The target is a DUF2493 domain-containing protein.

Target sequence: MKIAVIGSRTFDDAKFLSETLDAHNISLLISGGASGADALAEQYAHQKGVKTHIIKPDYKRFGRGATFVRNKEIVLSSEMLIAFWDGKSKGTQYTIEMARTHNVKVQVKYF

Starting nanobody (numbered sequentially, not by an antibody scheme): QVQLVESGGGLVQPGRSLRLSCAASGYPLPIFLMAWYRQAPGKQRELVASIIISGSADYADSVKGRFTISRDNGKNTVYLQMNSLKPEDTAVYYCNVDFTEYWGQGTQVTVSS

Folding the sequences together gives this model.
Amino acid sequence: MKIAVIGSRTFDDAKFLSETLDAHNISLLISGGASGADALAEQYAHQKGVKTHIIKPDYKRFGRGATFVRNKEIVLSSEMLIAFWDGKSKGTQYTIEMARTHNVKVQVKYF
Amino acid sequence: QVQLVESGGGLVQPGRSLRLSCAASGYPLPIFLMAWYRQAPGKQRELVASIIISGSADYADSVKGRFTISRDNGKNTVYLQMNSLKPEDTAVYYCNVDFTEYWGQGTQVTVSS
């Protein structure tokens, strides 16, 4: 299953992330290359030998909206989205809404 | 290549209505969020209203109850129905897609006696 991981740059619970991801059969892990949840997911994939696809923002093309557009690409590339969300971040909220709109399976993990 | 074309502005008296529209082209689909901003002379551009692809909308406090944002997803077009217009609404109105730095020329709205 192609699984995207998103979440706050402040997320730092590697154990919680590992336990969450261990419940899935992951053929490709997709992330945004940011700190926090993204970095921990990439570390998990490296340790487990899972292939990764890192999608970074294109600030030259999209300016201040680059992360929003990048998150759209992450969602459209995935079969499932796992979001580690503080319940407050608007960027994460919009990404969850994008996934639901495109019938991408969503799992929200609050912290 | 990305084009945002705003229209529907004009000079109107206070209390009257205008309907703005904006068509987007050349942008990678789908467009999840469409928005209206405005910029009065000497002010920073401010968000007025936004609408996501599902139809859920948000408004600045200054326009709640008077303005209505809507969209036609098949035409990649966003609308702003502006009722009970006030002199404070005088500005150039711009649409935006997905919070990017693409901007059109805007459409002037002037509310004056």

All structures and binding outcomes here are computed predictions, not experimental measurements.

## Variant 1: CDR1 and Asp98

Pro30Gln, Phe32Ile and Asp98Met together score far below the starting design, which remains the current lead. In the lead, the binder's Asp98 in CDR3 forms a salt bridge with target Lys72, which also hydrogen-bonds to the CDR1 backbone at Pro30. Binder Phe32 lies against target Phe68 and Met98. The variant cannot be placed reliably, but losing both a charge pair and an aromatic ring is a plausible cause.

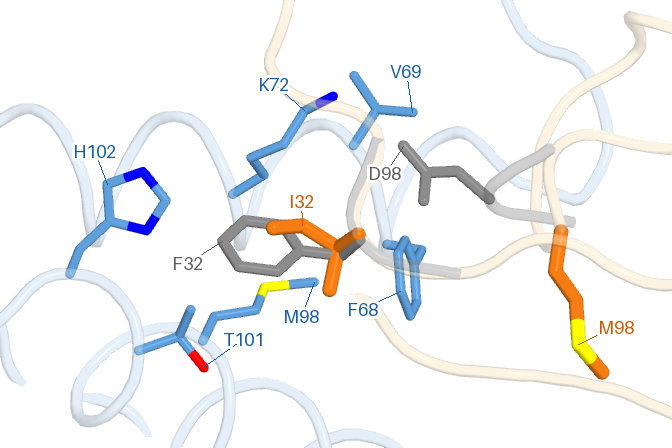
Phe32Ile and Asp98Met overlaid on the lead's pose near target Phe68, Lys72 and Met98, with old side chains gray, new ones orange and target residues blue. The close-ups each come from a single predicted structure, whose polar contacts are dashed; the description keeps to bonds found in a majority of the models.

## Variant 2: Aromatic side chains

Predicted binding is weaker with Tyr27Phe, Phe32Glu and Tyr102Leu. Both original tyrosines contact target Phe62, and binder Tyr102 also hydrogen-bonds to the backbone of target Arg61. The new contacts are uncertain, though a carboxylate seems ill suited to the nonpolar surface of target Phe68 and Met98.

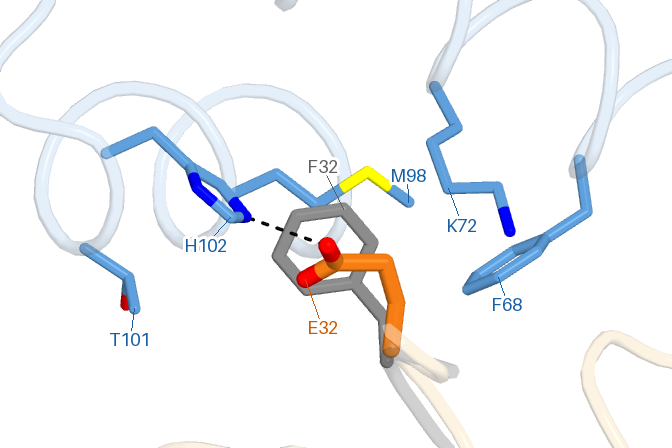
Phe32Glu beside target Phe68, Lys72 and Met98.

## Variant 3: Tyr27 and Glu101

Tyr27Ala with Glu101Trp comes out behind the current lead in the prediction. Binder Glu101 makes a main-chain hydrogen bond with target Phe62, runs along Gly63 and pairs with Arg64. No dependable pose emerges, but tryptophan cannot keep that salt bridge, and alanine offers target Phe62 less surface than tyrosine does.

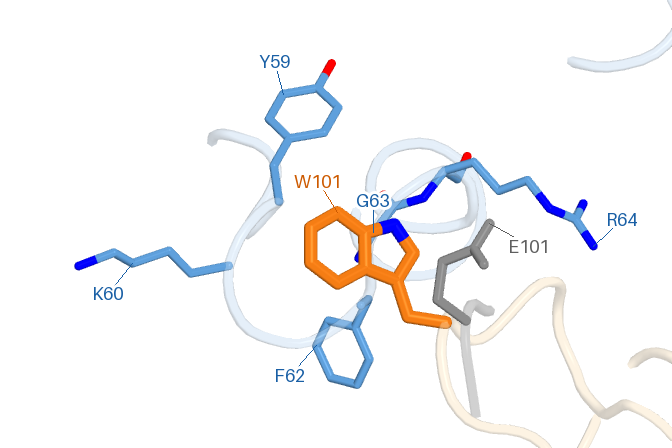
Glu101Trp superposed on the lead's pose, near target Phe62, Gly63 and Arg64.

## Variant 4: Hydrophobic exchanges

The combination of Tyr27Phe, Leu33Phe and Phe99Leu underperforms in silico. The binder's Leu33 and Phe99 both rest against target Phe68 and Tyr94. Swapping them preserves their hydrophobic character, so shape may matter here, although the variant's position is unsettled and the lost hydroxyl at binder position 27 could contribute.

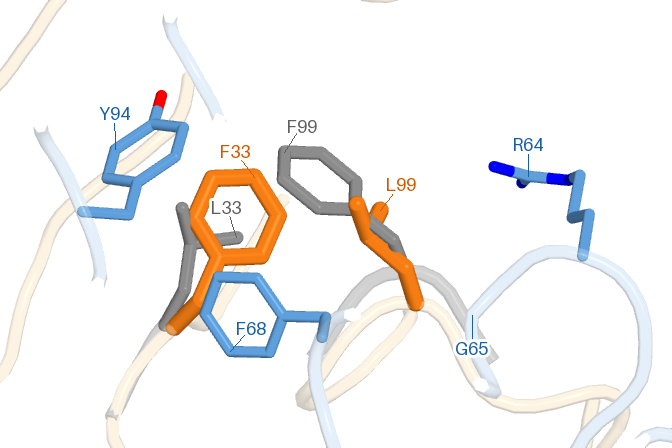
Phe99Leu and Leu33Phe overlaid on the lead's pose beside target Phe68 and Tyr94.

## Variant 5: A longer acid

Tyr27Leu plus Asp98Glu lowers predicted affinity. Binder Asp98 touches target Phe68 while pairing with Lys72. Glutamate keeps the charge, but its extra methylene may upset that geometry, while leucine removes a ring next to target Phe62. Without a trustworthy pose, both explanations are conjecture.

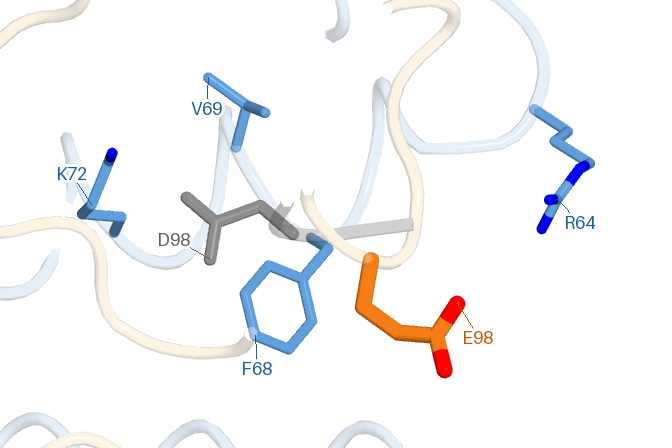
Asp98Glu set onto the lead's pose, with target Phe68, Val69 and Lys72.

## Variant 6: Polar and charged replacements

With Phe32Ser, Phe99Glu and Glu101Lys, predicted binding is much weaker. Both phenylalanines that meet target Phe68 disappear, and the acid facing target Arg64 becomes a base. The model finds no convincing arrangement, as one might expect from lost hydrophobic burial combined with charge repulsion.

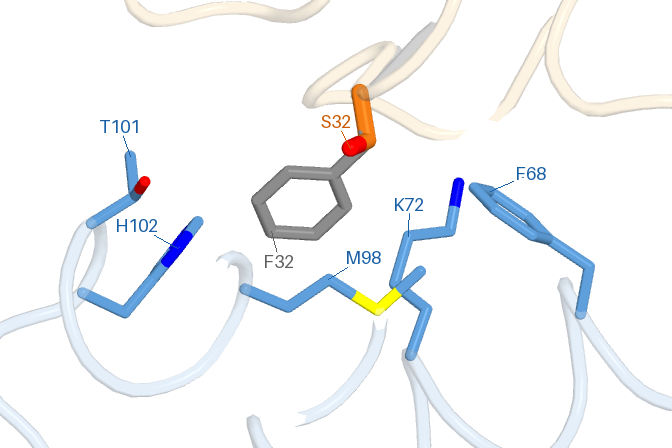
Phe32Ser superposed on the lead's pose near target Phe68 and Met98.

## Variant 7: Pro30 and Phe32

Pro30Gln with Phe32Leu scores below the current lead. The original proline touches target His102 and restricts a backbone that bonds to target Lys72. Glutamine may loosen that loop, and leucine may cover target Phe68 and Met98 less fully than a ring, though the variant's own contacts are unresolved.

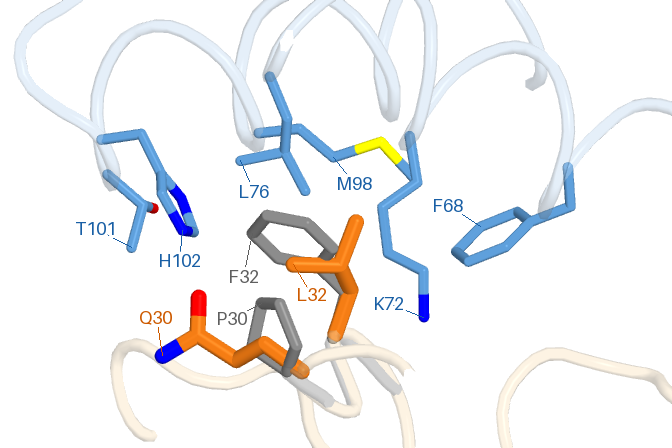
Phe32Leu and Pro30Gln laid onto the lead's pose among target Phe68, Lys72, Met98 and His102.

## Variant 8: Glycine and larger rings

Predicted affinity is lower for Pro28Gly, Leu33Tyr and Phe99Trp. In the lead, the backbone of binder Pro28 hydrogen-bonds to target Lys72, and glycine would make it more flexible. The larger rings may also crowd target Phe68 and Tyr94, but the placement is too doubtful to confirm this.

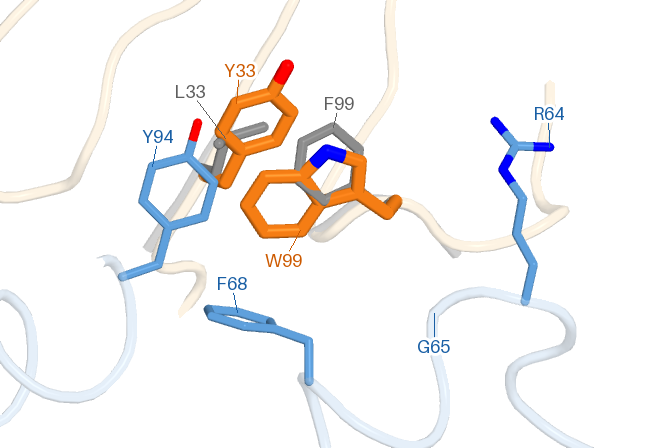
Phe99Trp and Leu33Tyr with target Gly65, Phe68 and Tyr94.

## Variant 9: Acid lengths and a hydroxyl

Asp58Glu, Phe99Tyr and Glu101Asp come out ahead in the prediction, and this variant becomes the current lead. Binder Asp58 in CDR2 has no persistent partner, whereas the longer glutamate reaches target Lys90 to form a salt bridge. Binder Tyr99 keeps the main-chain hydrogen bond to target Gly65 and the contact with Phe68, but gives up Tyr94. Binder Asp101 retains the glutamate's interactions, including the salt bridge to target Arg64, and adds a hydrogen bond to that arginine's backbone.

In CDR1, Pro28 now meets target Arg61 and Phe62, and binder Leu29 meets target Lys72. The added salt bridge is an appealing explanation, but the mutations arrive together and none can be credited alone.

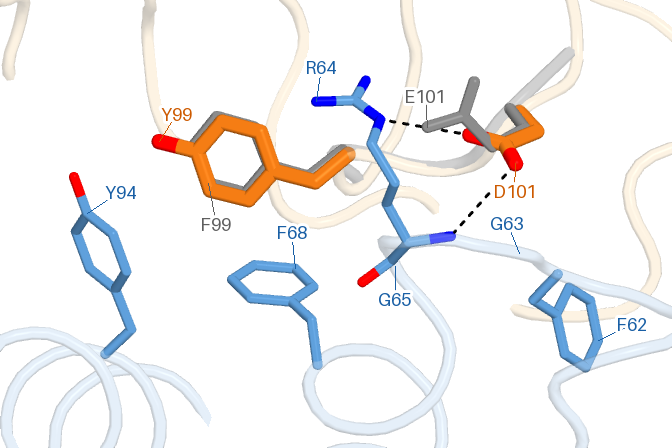
Phe99Tyr and Glu101Asp alongside target Phe62, Arg64, Gly65 and Phe68.

## Variant 10: Proline out, proline in

Pro28Ser, Leu33Phe and Tyr99Pro fall far behind the new lead in the prediction. Proline at binder position 99 removes the ring against target Phe68 and, lacking an amide hydrogen, could disrupt the backbone pairing with target Gly65. Serine also replaces the proline beside target Arg61 and Phe62. No reliable pose is available to test these ideas.

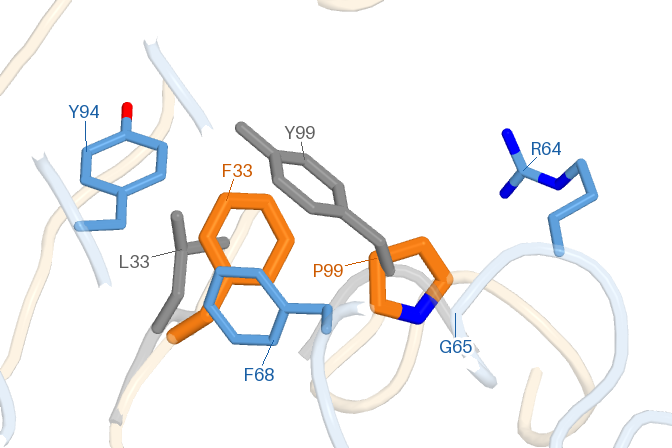
Tyr99Pro and Leu33Phe overlaid on the lead's pose near target Gly65, Phe68 and Tyr94.

## Variant 11: Pro30 and smaller CDR3 residues

Predicted affinity drops sharply with Pro30Leu, Asp98Gly and Thr100Ser. In the current lead, binder Pro30 touches target Leu76, and binder Thr100 touches target Phe62. The variant's binding mode is unclear, but glycine cannot form the salt bridge to target Lys72, and both loops probably become more mobile.

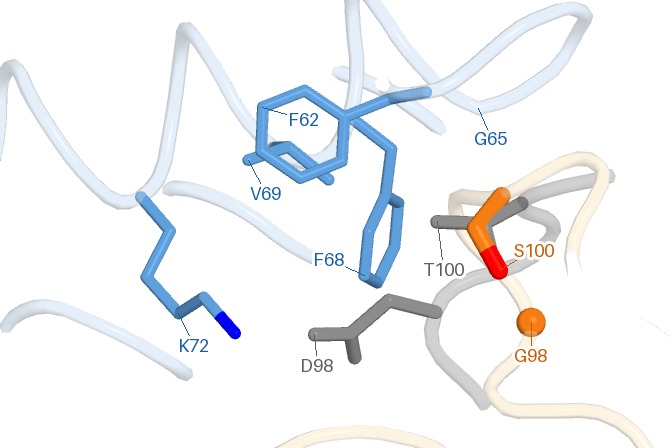
Asp98Gly and Thr100Ser set onto the lead's pose beside target Phe62, Phe68 and Lys72.

## Variant 12: Relocating a charge

Pro30Glu, Asp98Asn and Tyr99Phe score far below the current lead. Phenylalanine already fits binder position 99 in the starting design, so suspicion falls on the other mutations. Asparagine neutralizes the partner of target Lys72, and glutamate removes the proline's constraint nearby. The complex is too uncertain to distinguish these effects.

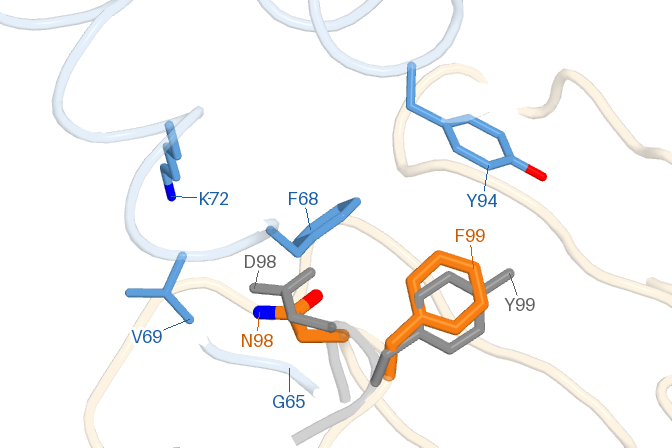
Tyr99Phe and Asp98Asn with target Gly65, Phe68 and Lys72.

## Variant 13: Pro30 and Ser54

Pro30Tyr with Ser54Lys underperforms by a wide margin in silico. Binder Ser54 has no lasting target contact, whereas Pro30 engages target Lys72 and Leu76. A bulky ring replacing that proline is the likelier problem, although the variant has no settled pose and the added positive charge cannot be excluded.

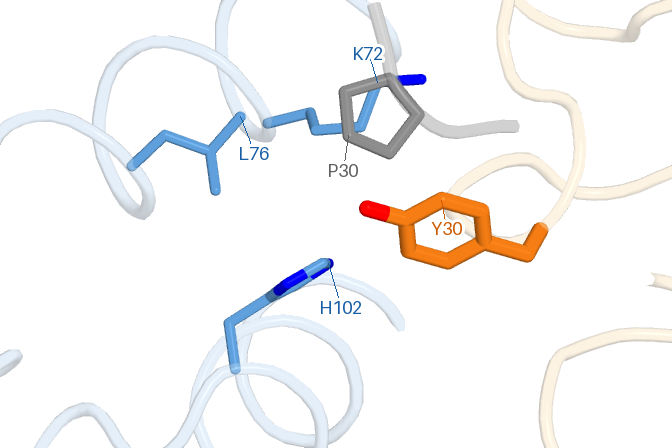
Pro30Tyr superposed on the lead's pose near target Lys72, Leu76 and His102.

## Variant 14: The start of CDR1

For Tyr27Arg with Pro28Thr, predicted binding is far weaker. Binder Tyr27 only grazes target Phe62, Val69 and Lys72 in the current lead, while binder Pro28 sits against target Arg61 and Phe62. Arginine might be repelled by this basic neighborhood, or the mutations might reshape the loop; the model cannot place the variant well enough to say.

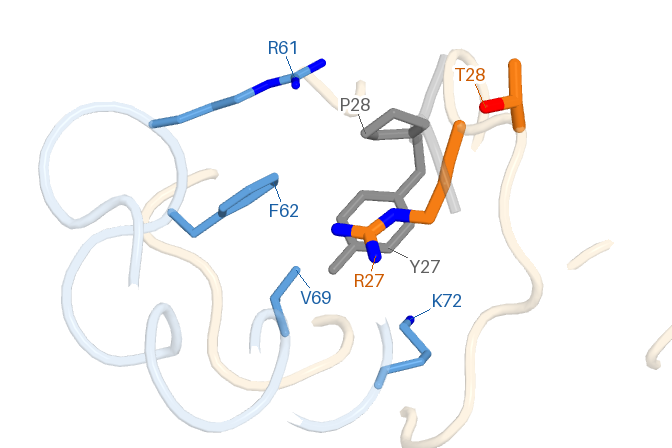
Tyr27Arg and Pro28Thr laid onto the lead's pose beside target Arg61, Phe62 and Lys72.

## Variant 15: The rings at 32 and 99

Phe32Trp with Tyr99Gln scores below the current lead. Tryptophan retains the contacts with target Phe68, Glu97 and Met98 but loses Tyr94. Glutamine preserves the backbone bond to target Gly65 but no longer covers Phe68. Elsewhere, binder Leu29 leaves target Lys72 and Glu73, and binder Ile52 leaves target Tyr94. The backbone of binder Pro28 regains its hydrogen bond to target Lys72, apparently too little to offset the thinner packing.

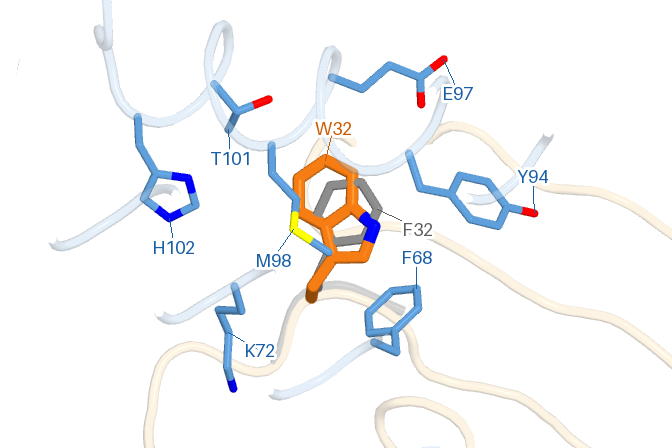
Phe32Trp among target Phe68, Tyr94, Glu97 and Met98.

## Variant 16: Phe32 and Ile52

Phe32Met and Ile52Glu give much lower predicted affinity. Both original side chains contact target Tyr94. Methionine substitutes a flexible chain for a flat ring, and glutamate could bring an unfavorable charge close to target Glu97. This reading rests on the lead, since the variant docks ambiguously.

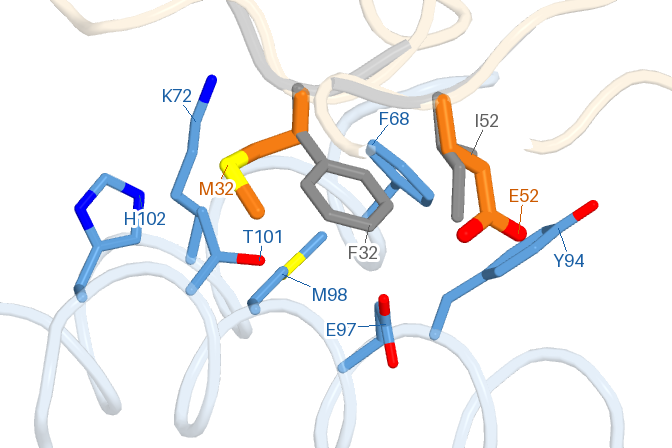
Phe32Met and Ile52Glu overlaid on the lead's pose near target Phe68, Tyr94 and Glu97.

## Variant 17: Aliphatic side chains

Leu29Glu, Ile52Tyr and Ile53Ser come out far behind in the prediction. Binder Leu29 lies along target Lys72 and Glu73, while the isoleucines at 52 and 53 meet target Tyr94 and Thr101, respectively. The new geometry is undetermined, but an acid beside target Glu73 and disturbed nonpolar contacts in CDR2 could both be costly.

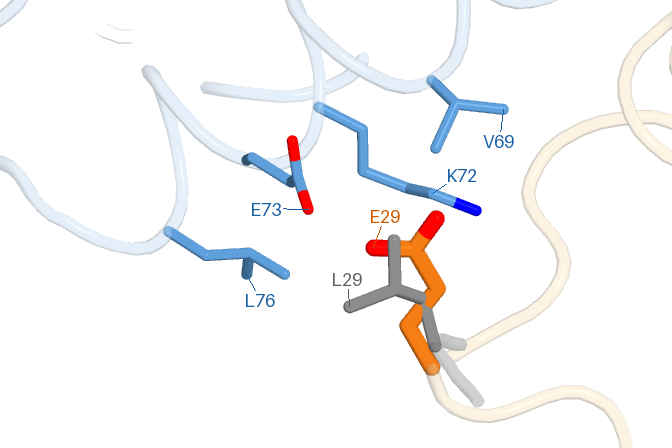
Leu29Glu set onto the lead's pose, with target Val69, Lys72, Glu73 and Leu76.

## Variant 18: Within CDR2

Ile53Pro with Ala57Thr scores far above the current lead and replaces it. Proline touches target Thr101 just as isoleucine does, and neither residue at binder position 57 holds a consistent target contact. These contacts do not explain the gain. Proline may stiffen CDR2 in a suitable conformation, but neither mutation is tested alone.

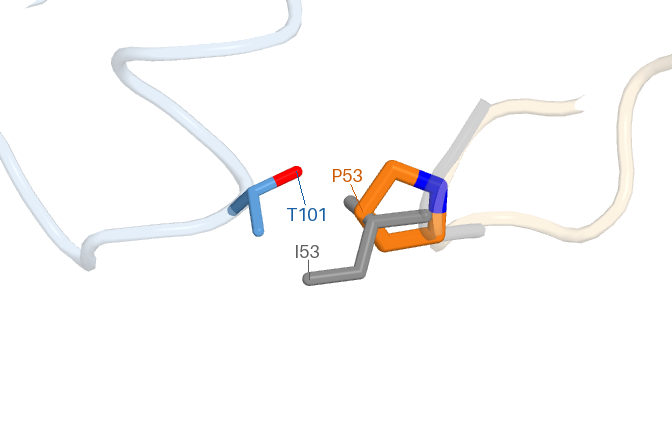
Ile53Pro next to target Thr101.

## The resulting design

Variant 18 is the best overall, with predicted binding far stronger than that of the start. It carries Ile53Pro, Ala57Thr, Asp58Glu, Phe99Tyr and Glu101Asp.

Final sequence: QVQLVESGGGLVQPGRSLRLSCAASGYPLPIFLMAWYRQAPGKQRELVASIIPSGSTEYADSVKGRFTISRDNGKNTVYLQMNSLKPEDTAVYYCNVDYTDYWGQGTQVTVSS

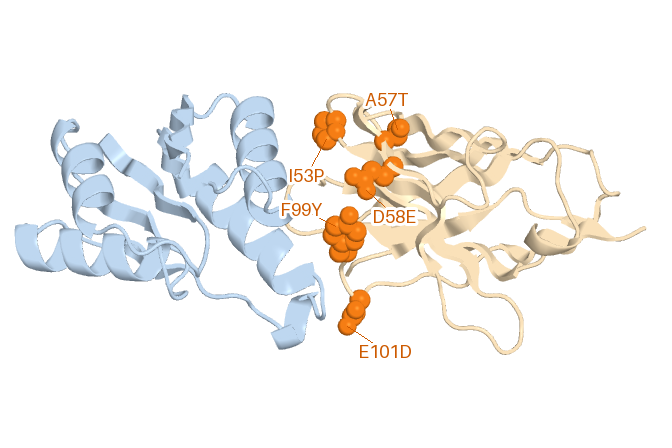
The whole final complex, with the target pale blue, the binder pale orange and side chains that differ from the start as orange spheres.

## What this target wants

The predictions favor a close hydrophobic fit around target Phe68, Tyr94 and Met98, supplied by binder Phe32, Leu33, Ile52 and a tyrosine or phenylalanine at 99. Around this core they favor acids facing the target's bases: binder Asp98 with Lys72, Asp101 with Arg64, and Glu58 with Lys90.

Loop shape also appears important. The binder's backbone at 30, 99 and 101 hydrogen-bonds to target Lys72, Gly65 and Phe62, respectively, while binder Pro28, Thr100 and Tyr102 gather around that Phe62. The favored CDR1 keeps both prolines and Leu29, and the favored CDR2 combines Pro53 with Thr57.

Because every variant combines mutations, single-position preferences remain inferences. Taken together, the predictions argue against replacing Pro30 or Asp98, resizing the core side chains substantially, putting charges into the hydrophobic patch, or presenting a base to target Arg64.